Designing a minibinder against a DUF1858 domain-containing protein

The target is a DUF1858 domain-containing protein from Katanobacteria.

Target sequence: MTDTVVKAKVGDWEVVLSGLDDEIPIVHLKEWPFFITLPVDFLKKHHCNPEKMAEFGWTVRKICRLTTPQINGLCDWIREQLLTKADSQGDQESL

Starting binder sequence: SLVERRMNRASRVFIRMKKLQLEAIKEKAKESEENREIAKMHLREKRREVENHIRKFERYSSDRRLRRRLINLYDEVERLLRELN

Every structure and every effect on binding described here comes from a computer prediction, not from a measurement.

What happens if the binder's alanine 39, in its second helix, is changed to glutamate? Result: Computed binding goes down sharply. Ala39 only grazes the target's Trp32, and with glutamate there the binder has no reliable placement. A charged side chain probably sits poorly so close to that aromatic ring.

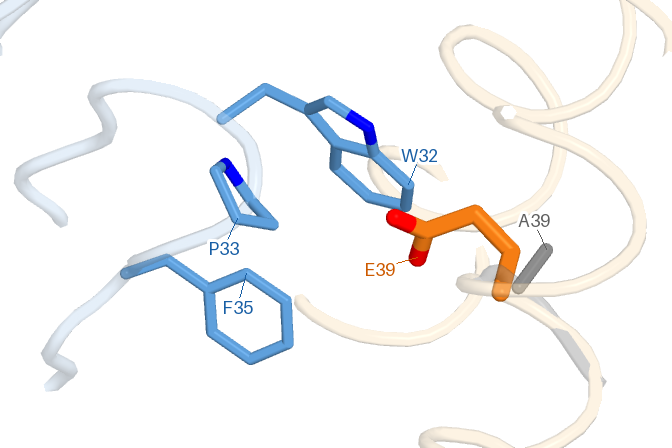
Alanine 39 to glutamate, overlaid on the earlier pose near target Trp32, Pro33 and Phe35, with the old side chain gray, the new one orange and target residues blue. Dashes in these pictures mark polar contacts in a single prediction; the text goes by what most predictions agree on, which may be fewer bonds.

What if the starting binder takes four replacements: arginine 16 to tryptophan, lysine 28 to asparagine, isoleucine 38 to glutamate and histidine 42 to glutamine? Result: Predicted affinity falls steeply. In the first helix, Arg16 forms a salt bridge with target Asp22, which tryptophan cannot do. The other three original residues all lie against target Trp32. The variant's pose is uncertain, and no single replacement can be blamed.

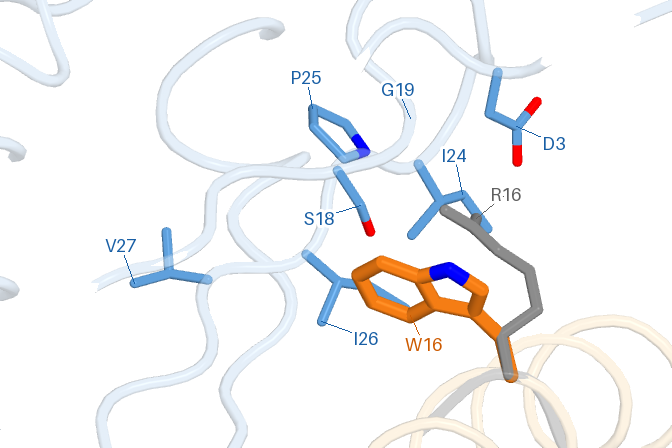
Arginine 16 to tryptophan, overlaid on the earlier pose near target Ile24, Pro25 and Ile26.

How does the binder respond to lysine 28 to glycine, in the first helix? Result: It is predicted to bind much more tightly, and becomes the incumbent, the best design so far. Lys28 rests on target Trp32, whereas glycine hardly reaches it, and binder Ala39 now presses against the ring. Removing the long side chain may let Trp32 settle closer to the second helix.

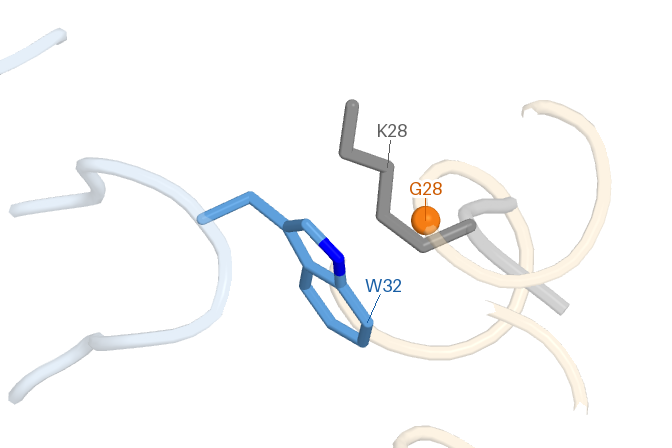
Lysine 28 to glycine, beside target Trp32.

Starting from that design, what does glycine 28 to arginine do? Result: Predicted affinity decreases greatly, so Gly28 stays. Arginine leans on target Trp32 while binder Ala39 loses its hold there, and a salt bridge gained between binder Arg9 and target Asp41 does not compensate. With these neighbors, a long side chain at 28 seems to interfere with how the ring is seated.

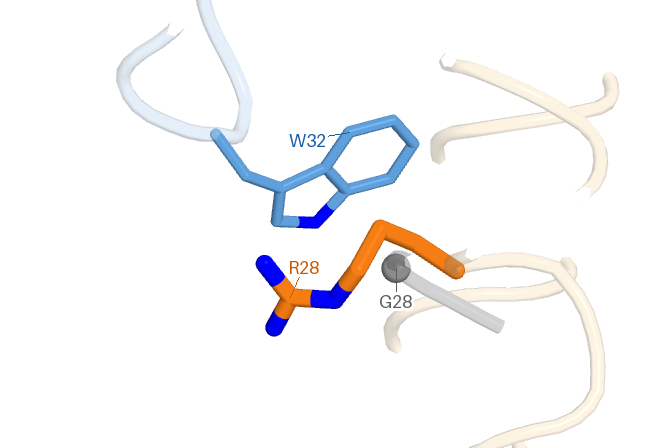
Glycine 28 to arginine, beside target Trp32.

What about alanine 24 to glycine, glutamate 27 to leucine, glutamate 31 to arginine and lysine 46 to alanine? Result: This is expected to be a far weaker binder. In the incumbent, Glu27 pairs with target Lys30 and Lys46 lies on target Phe35, while Ala24 and Glu31 only brush the target. The variant has no dependable pose. Losing those side chains could contribute, as could glycine's tendency to loosen a helix.

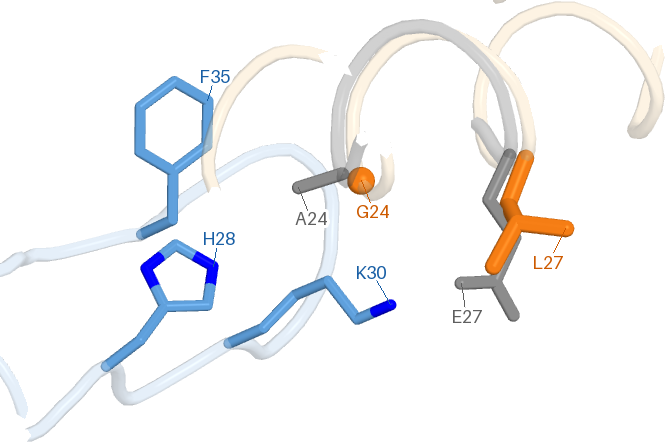
Alanine 24 to glycine and glutamate 27 to leucine, near target His28, Lys30 and Phe35.

Does arginine 16 to lysine make a difference? Result: Computed binding is about the same, and the incumbent keeps Arg16. Lysine preserves the salt bridge to target Asp22 and the contact with target Ile26. Arginine's hydrogen bond to the backbone of target Ile24 disappears, and binder Leu20 slips off Ile26. The positive charge on a long stalk appears to matter more than that hydrogen bond.

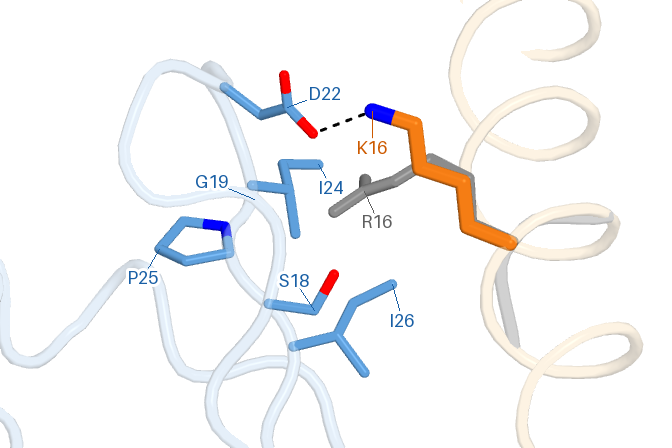
Arginine 16 to lysine, near target Asp22, Ile24 and Ile26.

Where do arginine 16 to leucine, methionine 17 to lysine, alanine 24 to arginine and glycine 28 to serine lead? Result: Predicted affinity drops a long way, and the binder cannot be placed with confidence. Leucine cannot pair with target Asp22, and lysine brings a charge to where binder Met17 covers target Ile26 and Thr37. Either could hurt, as could the larger side chains at 24 and 28, near target Trp32.

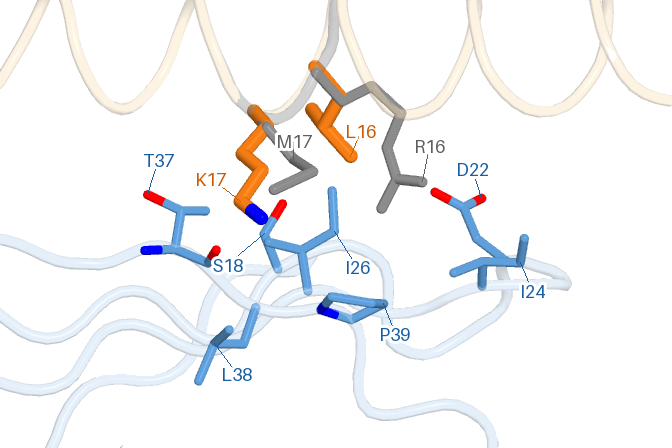
Arginine 16 to leucine and methionine 17 to lysine, overlaid on the earlier pose near target Asp22, Ile26 and Thr37.

How does the incumbent fare with arginine 9 to tryptophan, arginine 16 to asparagine, glutamine 21 to arginine and glutamate 27 to glutamine? Result: Computed binding goes down heavily, with no trustworthy pose. Binder Arg9, Arg16 and Glu27 form salt bridges with target Glu23, Asp22 and Lys30, respectively, and all become neutral. Binder Gln21, which touches target Phe35 and hydrogen bonds to Thr37, becomes longer and charged. Lost charge pairing is a plausible cause.

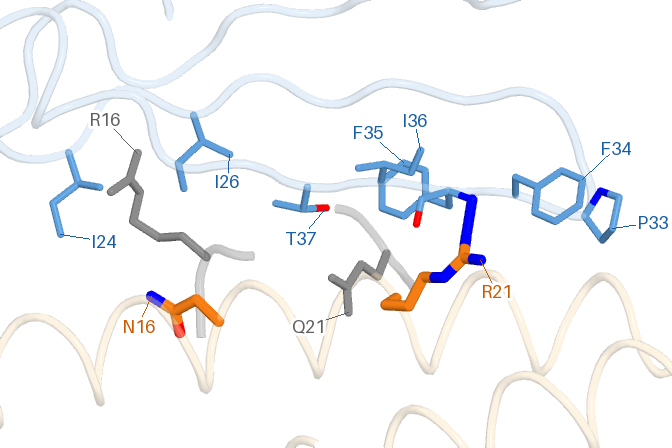
Glutamine 21 to arginine and arginine 16 to asparagine, near target Ile26, Phe35 and Thr37.

What comes of arginine 9 to glutamine, arginine 16 to lysine, methionine 17 to glutamate and leucine 20 to alanine? Result: The variant is predicted to bind much more weakly, and its position on the target is unclear. Lys16 is tolerated alone, so suspicion falls on the others. Binder Met17 and Leu20 both cover target Ile26, a greasy surface that glutamate and alanine would probably serve poorly, and Gln9 lacks the charge to pair with target Glu23.

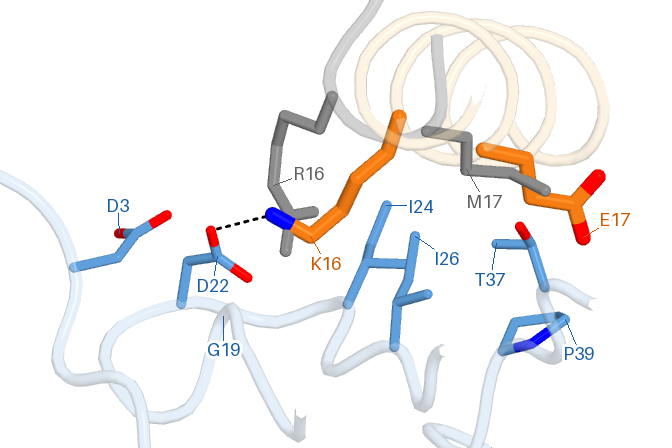
Arginine 16 to lysine and methionine 17 to glutamate, near target Asp22, Ile26 and Thr37.

What is the effect of lysine 46 to histidine, in the second helix? Result: Predicted affinity decreases markedly. Lys46 lies against target Phe35, but histidine scarcely meets it. Binder Ala24 gains contact with target Lys30, while binder Arg16 and Leu20 lose packing against target Asp22 and Ile26. Lysine's long, flexible chain may reach the ring in a way histidine cannot.

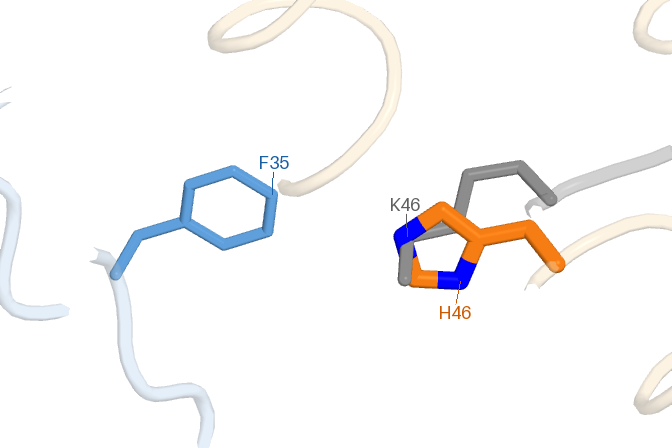
Lysine 46 to histidine, beside target Phe35.

And arginine 9 to glutamate, glutamine 21 to serine, glutamate 31 to proline and asparagine 35 to glutamine? Result: A much weaker binder is expected. Glu9 gives up arginine's contacts with target Glu23 and Ile24. Ser21 still touches target Phe35 but loses Thr37, Pro31 makes no lasting contact, and Gln35 hydrogen bonds to target Trp32 without lying against it. Binder Ile38 also leaves target Pro33. The losses are widespread, and proline may disturb the helix too.

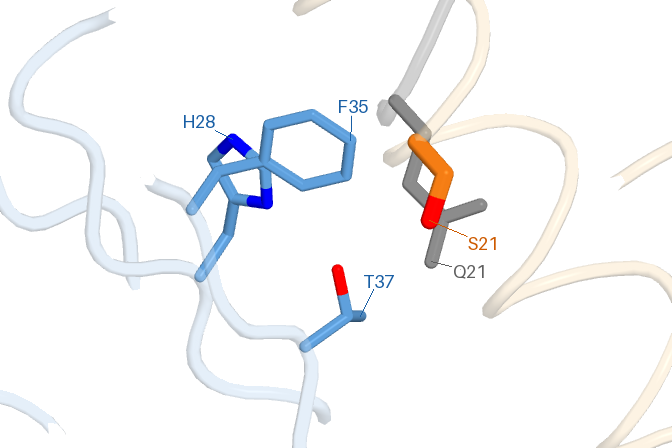
Glutamine 21 to serine, near target His28, Phe35 and Thr37.

What follows from valine 13 to glycine, in the first helix? Result: Computed binding goes down. Val13 sits on target Ile24, while glycine loses that contact and only skims Ile26, which binder Leu20 also lets go. The likely costs are a missing nonpolar contact and a more flexible helix.

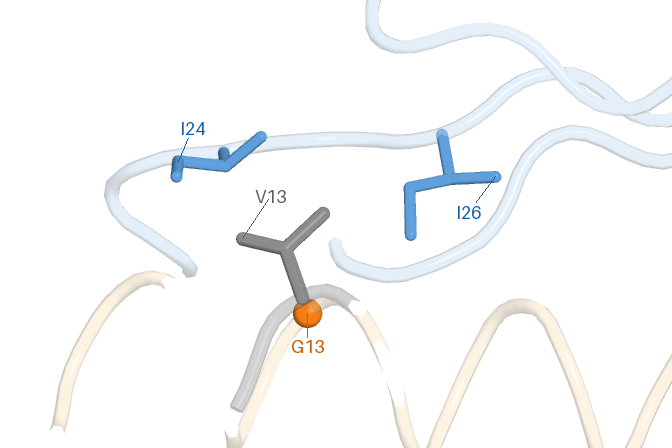
Valine 13 to glycine, near target Ile24 and Ile26.

What do methionine 7 to lysine, alanine 10 to serine, glycine 28 to lysine and histidine 42 to leucine do together? Result: Predicted affinity falls substantially. Positions 7 and 10 make no stable contact before or after. Lys28 returns to target Trp32, and binder Ala39 comes away from it. Leu42 keeps Trp32 but loses histidine's contact with target Phe35 and its hydrogen bond to the Pro33 backbone. Binder Glu27 and Ile38 also lose target Lys30 and Pro33. Positions 28 and 42 are the natural suspects, though their shares cannot be separated.

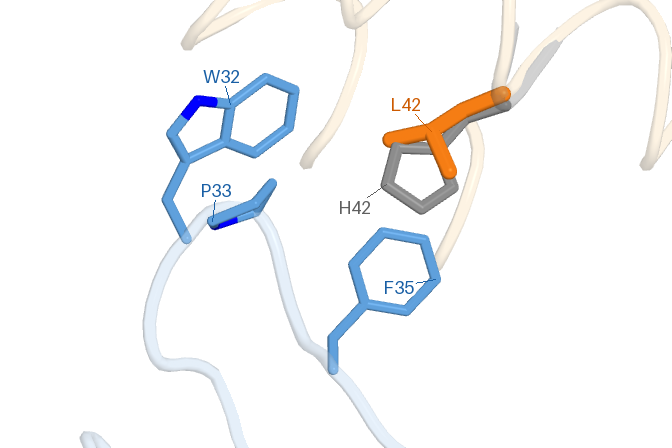
Histidine 42 to leucine, near target Trp32, Pro33 and Phe35.

What happens with alanine 10 to serine, alanine 24 to phenylalanine, glycine 28 to lysine and asparagine 72 to aspartate? Result: Predicted affinity rises, and all four replacements pass into the new incumbent. Where Ala24 barely reaches the target, Phe24 fits against its Lys30, Trp32 and Phe35. Lys28 lies on Trp32, and this time binder Ala39 does too, although the salt bridge from binder Glu27 to target Lys30 is lost. Ser10 and Asp72, the latter in the third helix, stay off the interface. Phe24 is the likeliest contributor, adding a ring among aromatic neighbors, but it is not tested alone. The value of Lys28 seems to depend on its surroundings.

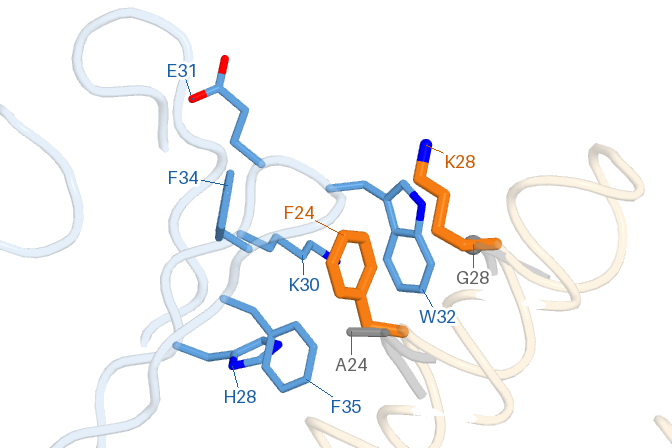
Alanine 24 to phenylalanine and glycine 28 to lysine, near target Lys30, Trp32 and Phe35.

How does this incumbent respond to valine 13 to phenylalanine, arginine 16 to lysine, glutamine 21 to lysine and lysine 28 to isoleucine? Result: Computed binding goes down by a wide margin, and no convincing pose emerges. Phenylalanine may crowd target Ile24, Lys21 may not reproduce glutamine's hydrogen bond to target Thr37, and branched Ile28 may fit poorly against target Trp32. Lys16 is less suspect, given its earlier neutral result.

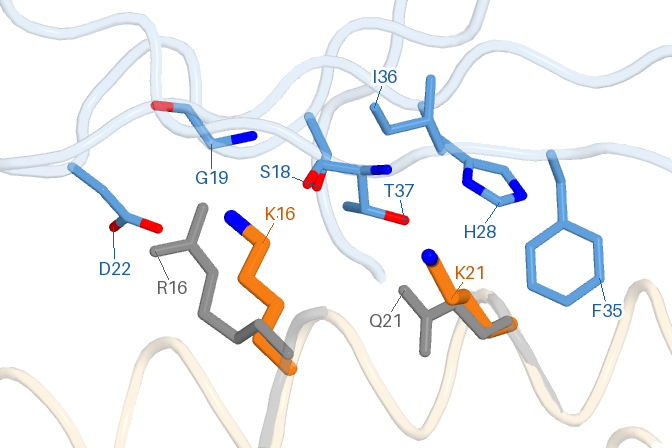
Glutamine 21 to lysine and arginine 16 to lysine, overlaid on the earlier pose near target Asp22, Phe35 and Thr37.

What about arginine 9 to lysine, leucine 20 to tryptophan, phenylalanine 24 to arginine and lysine 28 to arginine? Result: The design is predicted to bind far more weakly, with an uncertain placement. Positions 9 and 28 keep their charge, but tryptophan adds bulk where Leu20 meets target Ile26 and His28. Arg24 trades a ring for a positive charge beside target Lys30. Crowding and repulsion are both possible explanations.

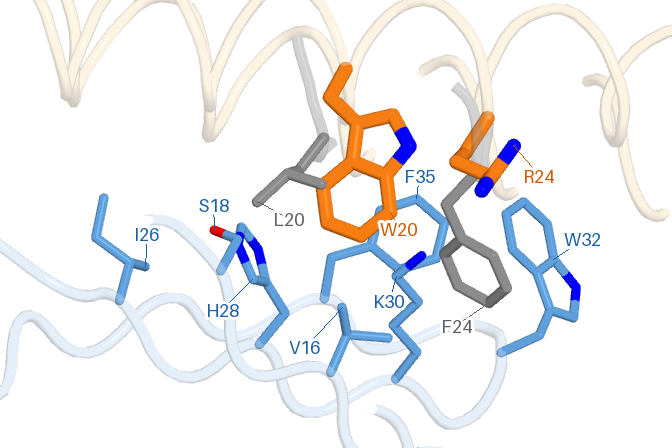
Phenylalanine 24 to arginine and leucine 20 to tryptophan, near target Ile26, His28, Lys30 and Trp32.

Does valine 13 to alanine change anything? Result: Predicted affinity holds roughly steady, and Val13 stays. Alanine still rests on target Ile24, which glycine did not in the earlier incumbent. A single methyl group seems enough here, and alanine also suits a helix.

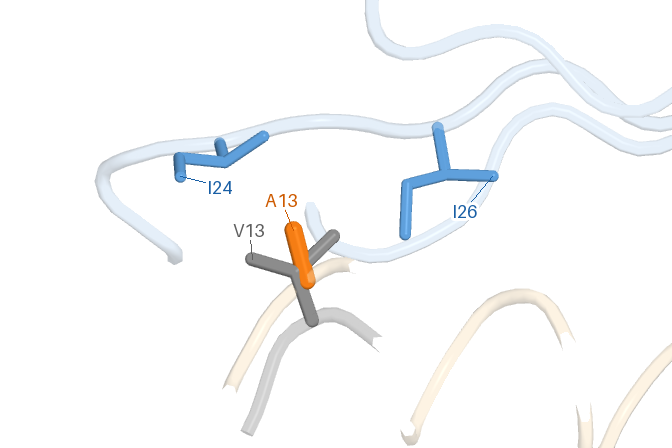
Valine 13 to alanine, near target Ile24 and Ile26.

What results from leucine 20 to lysine, phenylalanine 24 to methionine, lysine 28 to isoleucine and isoleucine 38 to leucine? Result: Predicted affinity decreases sharply, and the binder finds no well-defined pose. Lys20 puts a charge where leucine covers target Ile26 and His28. The other replacements alter three side chains that surround target Trp32, so being nonpolar may not suffice if the shapes differ.

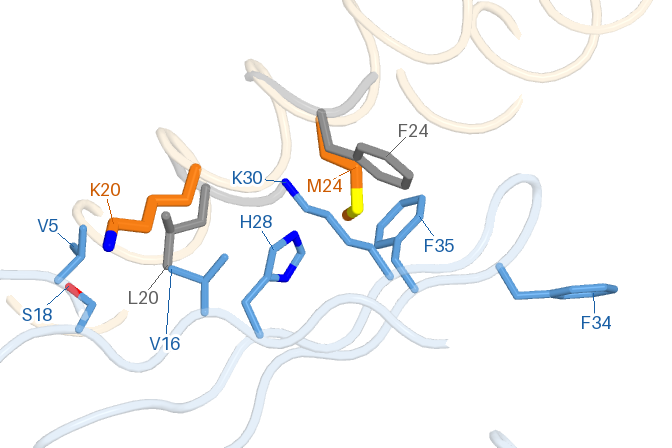
Phenylalanine 24 to methionine and leucine 20 to lysine, overlaid on the earlier pose near target His28, Lys30 and Phe35.

The best design overall comes from round 14. It has a confidently modelled interface and is expected to be a much stronger binder than the starting design. It differs from the start by Ser10, Phe24 and Asp72, with position 28 back at lysine.

Final binder sequence: SLVERRMNRSSRVFIRMKKLQLEFIKEKAKESEENREIAKMHLREKRREVENHIRKFERYSSDRRLRRRLIDLYDEVERLLRELN

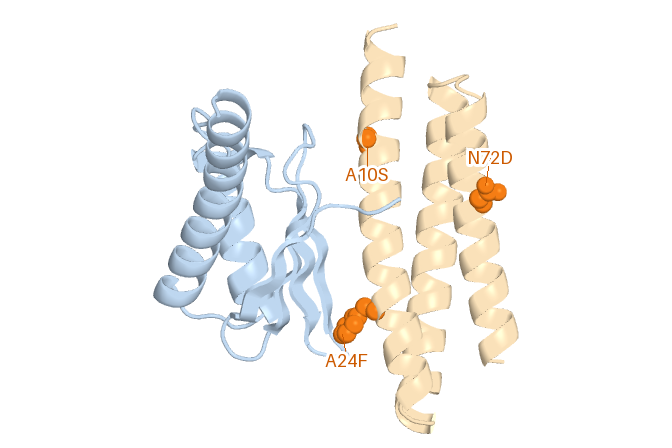
The final complex, with the target pale blue, the binder pale orange and the side chains that differ from the start as orange spheres.

So what does this target want from a binder? The predictions favor close packing around its Trp32 and Phe35. The binder supplies this with an aromatic Phe24, nonpolar Ile25 and Ile38, a small Ala39 and a long Lys46, while Asn35 and His42 add hydrogen bonds to target Trp32 and the Pro33 backbone. At binder position 28, glycine is favored alongside Ala24, but lysine is accommodated in the design with Phe24.

Further along the first helix, the predictions favor keeping nonpolar Met17 and Leu20 over target Ile26, and Gln21 for its hydrogen bond to target Thr37, though these are only varied in groups. Valine or alanine at 13 serves target Ile24. The target's acidic loop is met by positive charges, with Arg9 at Glu23 and arginine or lysine at 16 facing Asp22.

The single replacements predicted to weaken binding are glutamate at 39, histidine at 46, glycine at 13, and arginine in place of glycine at 28. More tentatively, the combined rounds advise against placing charges over target Ile26, removing the positive charges at binder positions 9 and 16, or reshaping several of target Trp32's partners at once.